Fitting a minibinder to a bacterial LUD domain protein

The target is a bacterial LUD domain-containing protein, or possibly one domain of it: MSKFWSKIFRKKTALKENIDEEERGPHMPPKELPIEQSFAQKFTACGGKFVYCEKIQDAKDAFNSIIKQYPSEIRELFCLDPILAQKLDVGITLTKTNLNAKAMLCSCESIVAYDGSIVVCERQLGSNKLADLPETLIVIAGTRQFSQTVSEGLKSIKNRYSDNIPLNITSIKQFKPDVISDENYLNYGSSVKEVYLLLLEDFS

The starting design is a 78-residue minibinder: MRRRRPRRIIIFMIAGETFALVGDELYRLRSERRGDEVTVTLFDPDGRPVARATVPDGAPFAQLIRALARHFRPPRRR

Modelled complex:
């Protein structure tokens, strides 16, 4: 692993550049982007960390790079989805109960292009409150999970699980920013997470 | 061997920077819009270009990856 990895994963300069948003405003709307690019821009503008993985091996390599950046060895990975962990060849001991683990691996129900958010439910969270889960979420998503809006994402969940709609549907949209302002403090309380989204082509 | 396997490229967008991981080496990605097209260049740590591709503005990541991999020239070994 090159020395650049530690600088990249801990660098905060990009969120300052996101503060330098275009001065176009509503009178000069930006050109509409395809859903992939729209999501990536919104997600990273909200402080998310985006990774595009063409193949499953790329997702394995990205996952390992993320895990190795932490100063101390991660001994347990919070994960309620052992099949997902198996697909990534995770070598770290899994836990379904240790909420003090440094990181969590999960799937999602939808990734929303309009606001860069990720929709999860009890299928990802189990019986846990999002605020009580590990500070770092490593979310695996496939390119078929895009929605334009949160309403579309919710509709897709209802259609997918029509006989047993999952509980605890939650939109994750406020990620660990460089600066938490006084205005945003109450909204960020116990639910602010560092979020990596690994977008995997053809993930099923 | 008749053909080399396509190089695997992983795109990272973190902290306002865009990088490409190719094998075990990390390259900085820069883009330049020219009308309806975007020219994308990968740079090694010394600032030398190692790949350049032009794709339509807003092209899917998969199209960008394939174009960069086709033109990738790794730095000379020391």

The binder's first strand lies along a target strand, with Ile11 and Met13 making backbone hydrogen bonds to target Tyr52 and Phe50. Binder Phe12, Ile14, Phe19 and Leu26 meet a hydrophobic target helix carrying Phe4, Trp5, Ile8 and Phe9. The binder's helix sets Phe61 and Ile65 against target Tyr52, while its Arg8 forms salt bridges with target Asp58 and Asp61.

All structures and outcomes here are computed by a model, and none is measured. Changes always refer to binder residues.

1. What does L26M do on the binder's third strand? It ranks better than the start and is carried forward. Leu26 packs against target Phe4 and Ile8, whereas Met26 meets Trp5 and Ile8 in a shifted pose. The longer, more flexible methionine may fit this hydrophobic helix more easily. The shift also takes binder Ile14 off Ile8 and eases a like-charge approach between binder Glu17 and target Glu17.

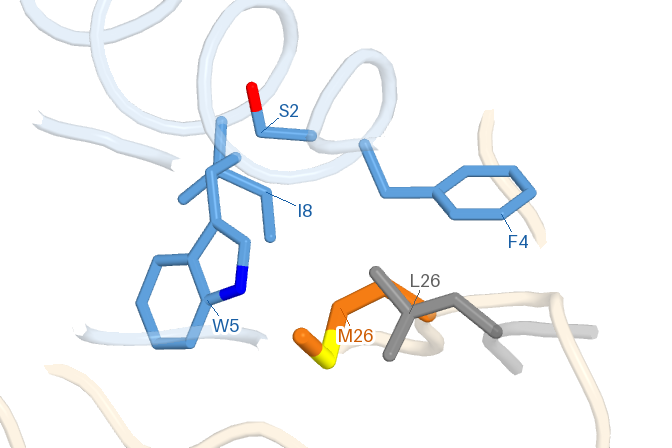
L26M near target Phe4, Trp5 and Ile8, with the old side chain gray, the new one orange and target residues blue. Each close-up shows one of several predicted models, with close polar atoms joined by dashes; the text follows the consensus of the predictions, so the two can differ.

2. How do F19S, E25L, R30K and F61Q fare together? They rank far worse than the best design so far, and the model cannot place the binder reliably. Glu25 and Arg30 have no steady contacts to lose, but Phe19 rests on target Ile8, and Phe61 packs among Glu36, Ala40, Phe50 and Tyr52. Trading both rings for polar groups is the likely cost, though neither change is isolated.

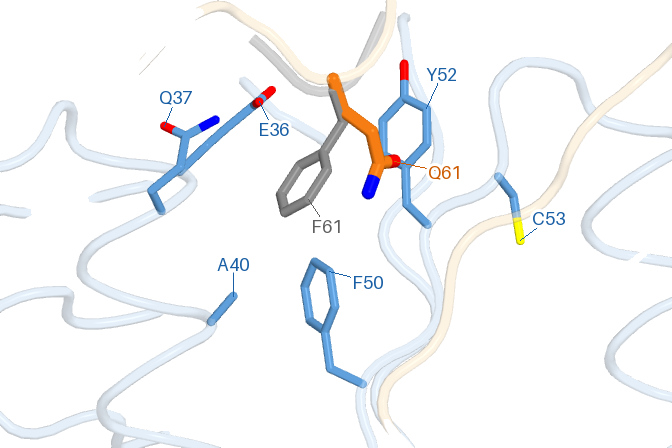
F61Q overlaid on the earlier pose, near target Glu36, Ala40, Phe50 and Tyr52.

3. What happens with R8K, just before the first strand? This change is expected to hurt badly, and no dependable pose emerges. Arg8 lies against target Gln57 and pairs with Asp58 and Asp61. Lysine keeps the charge but lacks arginine's broad, flat guanidinium group, which may be needed to engage both acids at once.

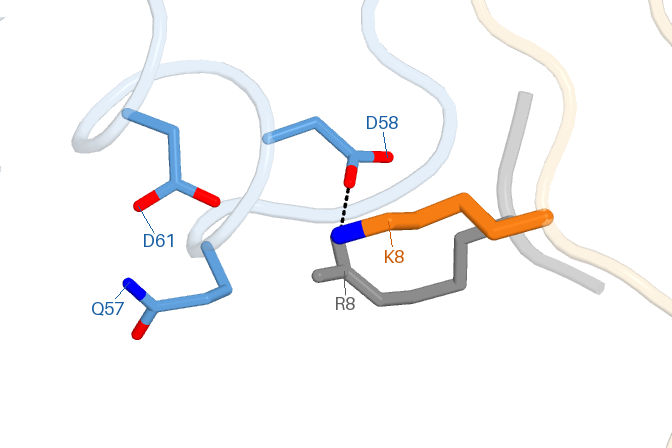
R8K beside target Gln57, Asp58 and Asp61.

4. And I10L, on the first strand? The design ranks far worse, leaving the binder's position uncertain. Ile10 packs against target Asp58, a contact that hardly explains so large an effect. Isoleucine branches next to the backbone and favors strands, so moving the branch outward may disturb the edge that pairs with the target.

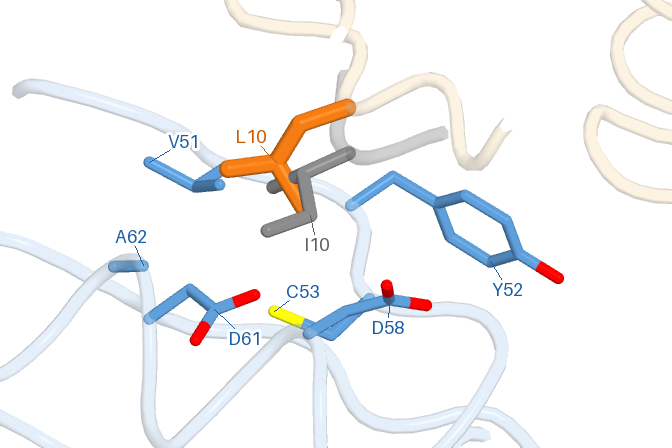
I10L near target Val51, Asp58 and Ala62.

5. What comes of pairing I11L with D24S? The pair is expected to help, and both changes join the best design so far. Leu11 keeps the backbone hydrogen bond that Ile11 makes to target Tyr52. In a loop, Asp24 has no steady contact, while Ser24 grazes target Phe4. Removing a charge beside that ring could be useful, but the contacts do not show which change matters.

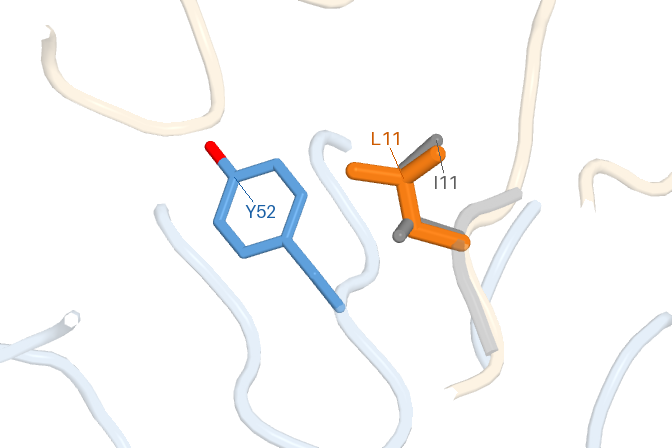
I11L beside target Tyr52.

6. What is the effect of I65V in the binder's helix? It ranks about the same and is set aside. Valine is one carbon smaller but still packs on target Tyr52. As the pose shifts, binder Arg66 gains packing against target Glu54 and binder Phe19 leaves Ile8, perhaps an even trade.

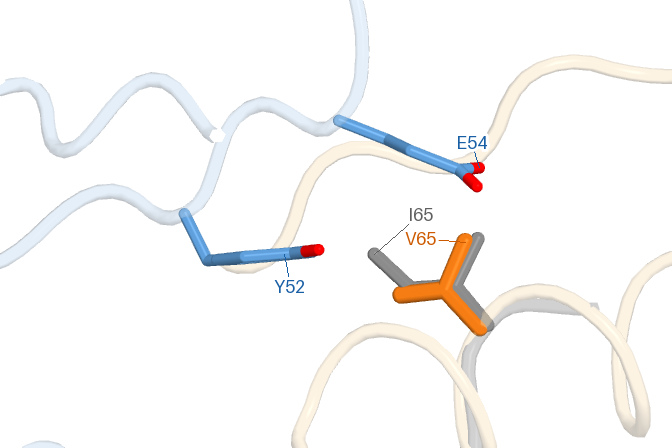
I65V near target Tyr52 and Glu54, with the old binder overlaid on the new pose.

7. Where do L11N and G16H take the design? It ranks far worse, with no trustworthy placement. Leu11 belongs to the strand pairing with target Tyr52, and asparagine is both polar and a poor strand former. Gly16 has no steady target contact, but its loop may need glycine's flexibility. Either change could be responsible.

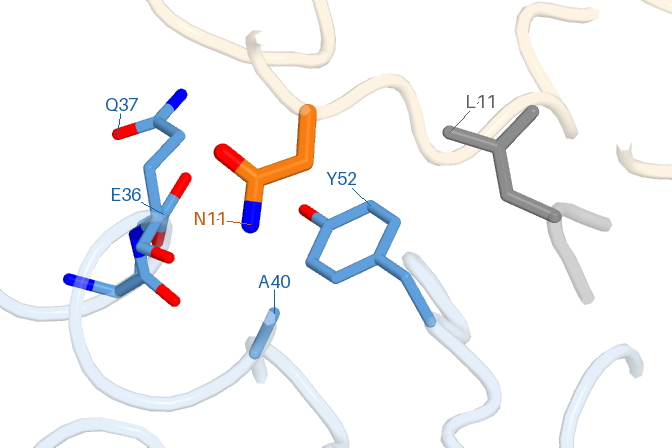
L11N overlaid on the earlier pose, near target Gln37, Ala40 and Tyr52.

8. How does M13L play out on the first strand? It is expected to make no real difference, so methionine stays. Leu13 preserves the backbone hydrogen bond and the packing with target Phe50, but loses Met13's contact with Ala40. That extra reach appears dispensable.

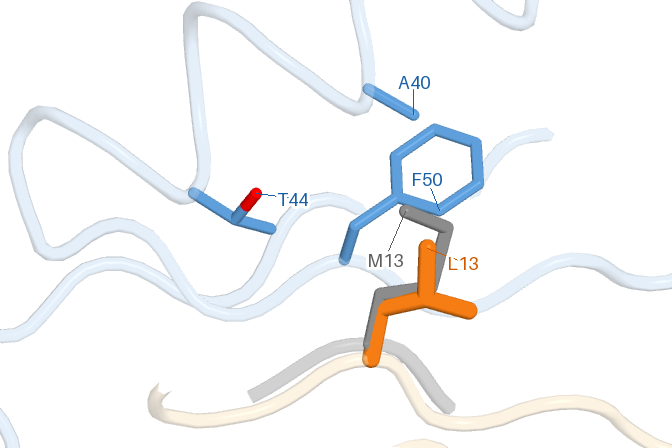
M13L beside target Ala40, Thr44 and Phe50.

9. What about M13V, E17R, R33V and F61S at once? The combination ranks far worse, and the model finds no convincing complex. Met13 and Phe61 both pack on target Phe50, and both become smaller. Binder Glu17, now paired with target Lys12, reverses its charge, while Arg33, which rests on target Glu23, becomes short and neutral. No single change can be blamed, although Phe61 is also replaced in design 2.

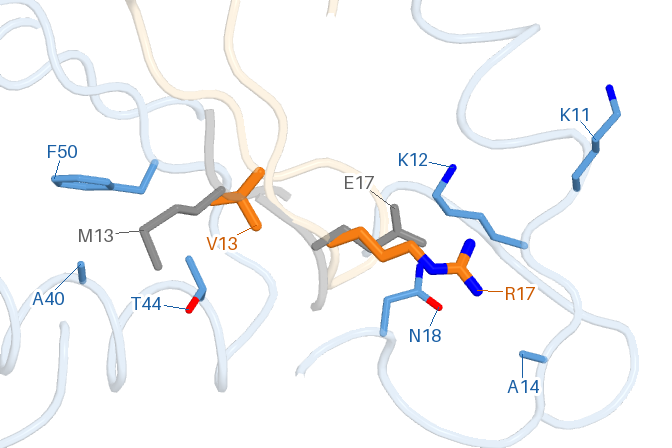
M13V and E17R overlaid on the earlier pose, near target Lys11, Lys12, Ala40 and Phe50.

10. What does S31E bring to the third strand? The ranking holds level, and the change is not kept. Ser31 only brushes target Asp20, and Glu31 makes no steady contact. The position seems too peripheral for the added charge to matter much.

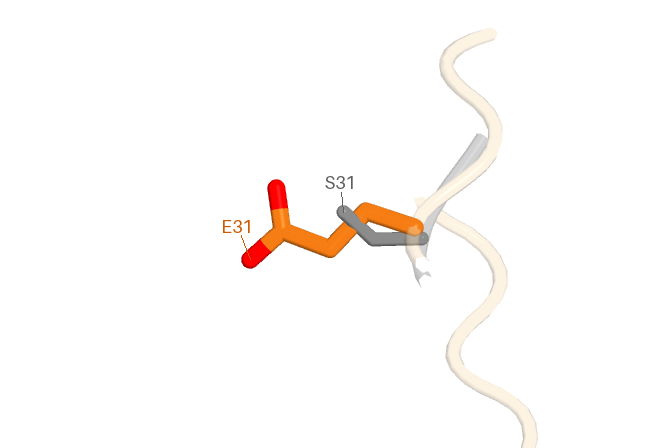
S31E with the old binder overlaid on the new pose and no target residue close enough to draw.

11. How do the loop changes A15S and A59W turn out? Together they rank about the same, and neither is kept. In a shifted pose, Ser15 packs against target Asp178 and hydrogen bonds to it, where Ala15 has no steady partner. Trp59 simply retains Ala59's backbone hydrogen bond to target Gln37. New polar contacts may only repay the cost of shedding water.

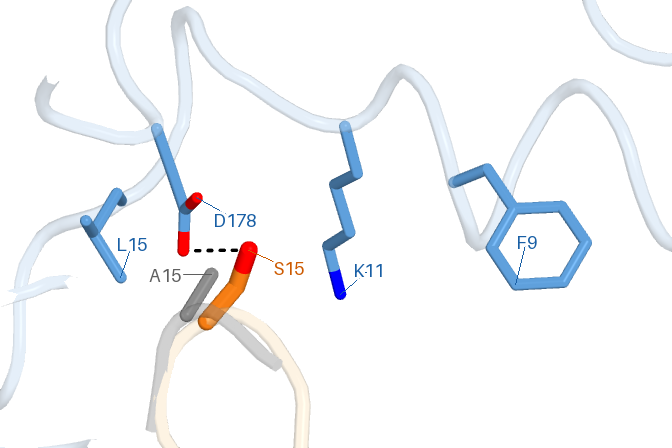
A15S near target Phe9, Lys11 and Asp178.

12. What follows from I10M with E17G? The pair is expected to hurt. Met10 keeps target Asp58 and adds Val51, but Gly17 gives up the salt bridge to Lys12. Binder Arg8, Phe12 and Ile14 also lose packing on target Gln57, Ala62 and Trp5, respectively. The missing charge may be the cause, or methionine may lack the shape that suits position 10, as leucine seems to.

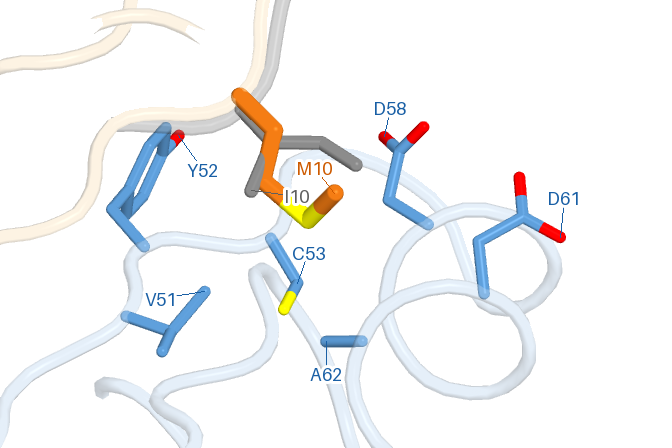
I10M near target Val51, Asp58 and Ala62.

13. What does G58A do in the loop before the binder's helix? It ranks worse. The pose shifts, yet alanine skims target Pro34 and Gln37 just as glycine does, so the contacts offer no explanation. The loop may prefer a backbone shape that glycine adopts more easily.

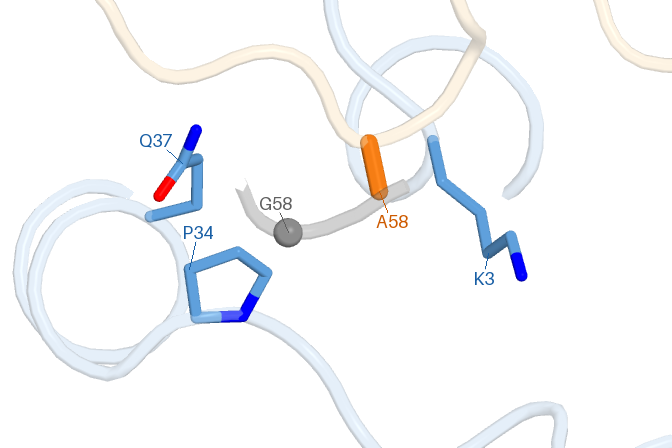
G58A near target Pro34 and Gln37.

14. How does the set R7P, S31E, P45E and I65V perform? It ranks better, and all four changes are carried forward. Loop positions 7 and 45 have no steady target contact before or after, Glu31 drops serine's faint touch on target Asp20, and Val65 stays on Tyr52. The pose shifts, bringing binder Arg66 against target Glu54 and taking binder Ile14 off Trp5. S31E and I65V are each neutral alone, which points to the loop changes or to the combination. Proline might stiffen the approach to the first strand, but the contacts do not explain the gain.

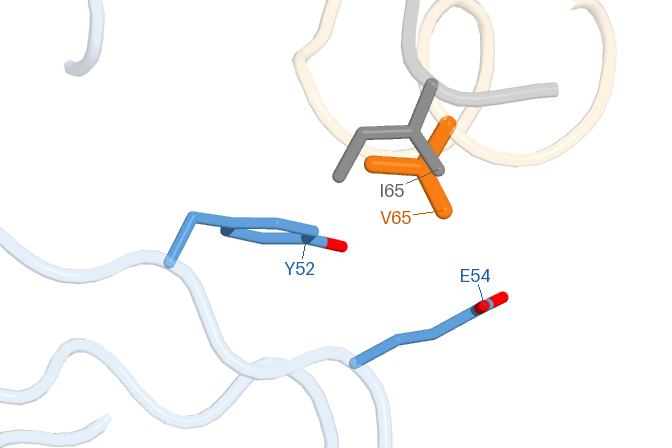
I65V beside target Tyr52 and Glu54.

15. What is the result of R8V, L11I, A15S and M26R? This design is expected to hurt severely and yields no reliable pose. Valine cannot make Arg8's salt bridges to target Asp58 and Asp61, and Arg26 puts a charge where methionine packs on Phe4, Trp5 and Ile8. Leu11 now also packs on target Tyr52, while Ala15 only grazes the target near Lys11 and Asp178. Ile11 and Ser15 are both tolerated in earlier designs, so R8V and M26R are the likelier causes.

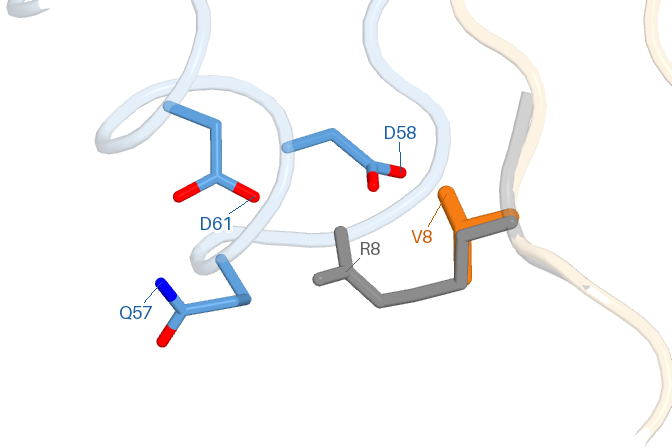
R8V overlaid on the earlier pose, near target Gln57, Asp58 and Asp61.

The best overall is design 14, which carries R7P, I11L, D24S, L26M, S31E, P45E and I65V. It ranks far better than the start and has a confidently predicted interface.

Its sequence is: MRRRRPPRIILFMIAGETFALVGSEMYRLREERRGDEVTVTLFDEDGRPVARATVPDGAPFAQLVRALARHFRPPRRR

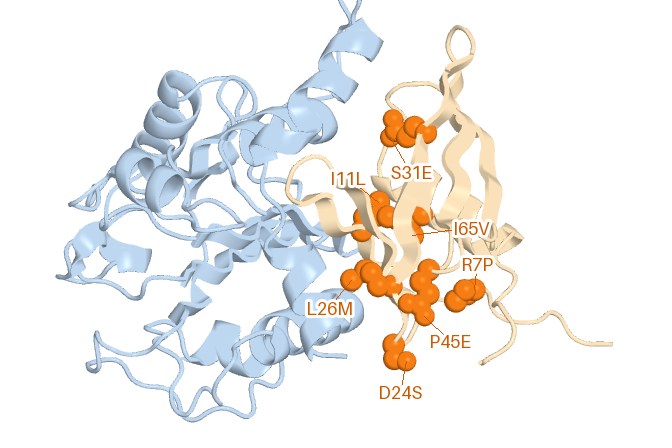
The final complex, with the target pale blue, the binder pale orange and side chains that differ from the start as orange spheres.

For this target, the predictions favor a binder strand that pairs with target Phe50 and Tyr52, with isoleucine at binder position 10, leucine or isoleucine at 11, and methionine or leucine at 13. Arginine at 8 suits the target's Asp58 and Asp61. Binder Phe12, Ile14, Phe19, Leu21 and Met26 cover the hydrophobic helix running from target Phe4 to Phe9, with methionine preferred over leucine at 26. From the binder's helix, Phe61 packs against target Phe50 and Tyr52, isoleucine or valine at 65 rests on Tyr52, and Arg66 pairs with Glu54.

The predictions argue most directly against lysine at 8, leucine at 10 and alanine in place of Gly58. Less certainly, since these changes come in groups, they discourage polar or charged replacements at 11, 19, 26 and 61, and the loss of the binder's acid at 17.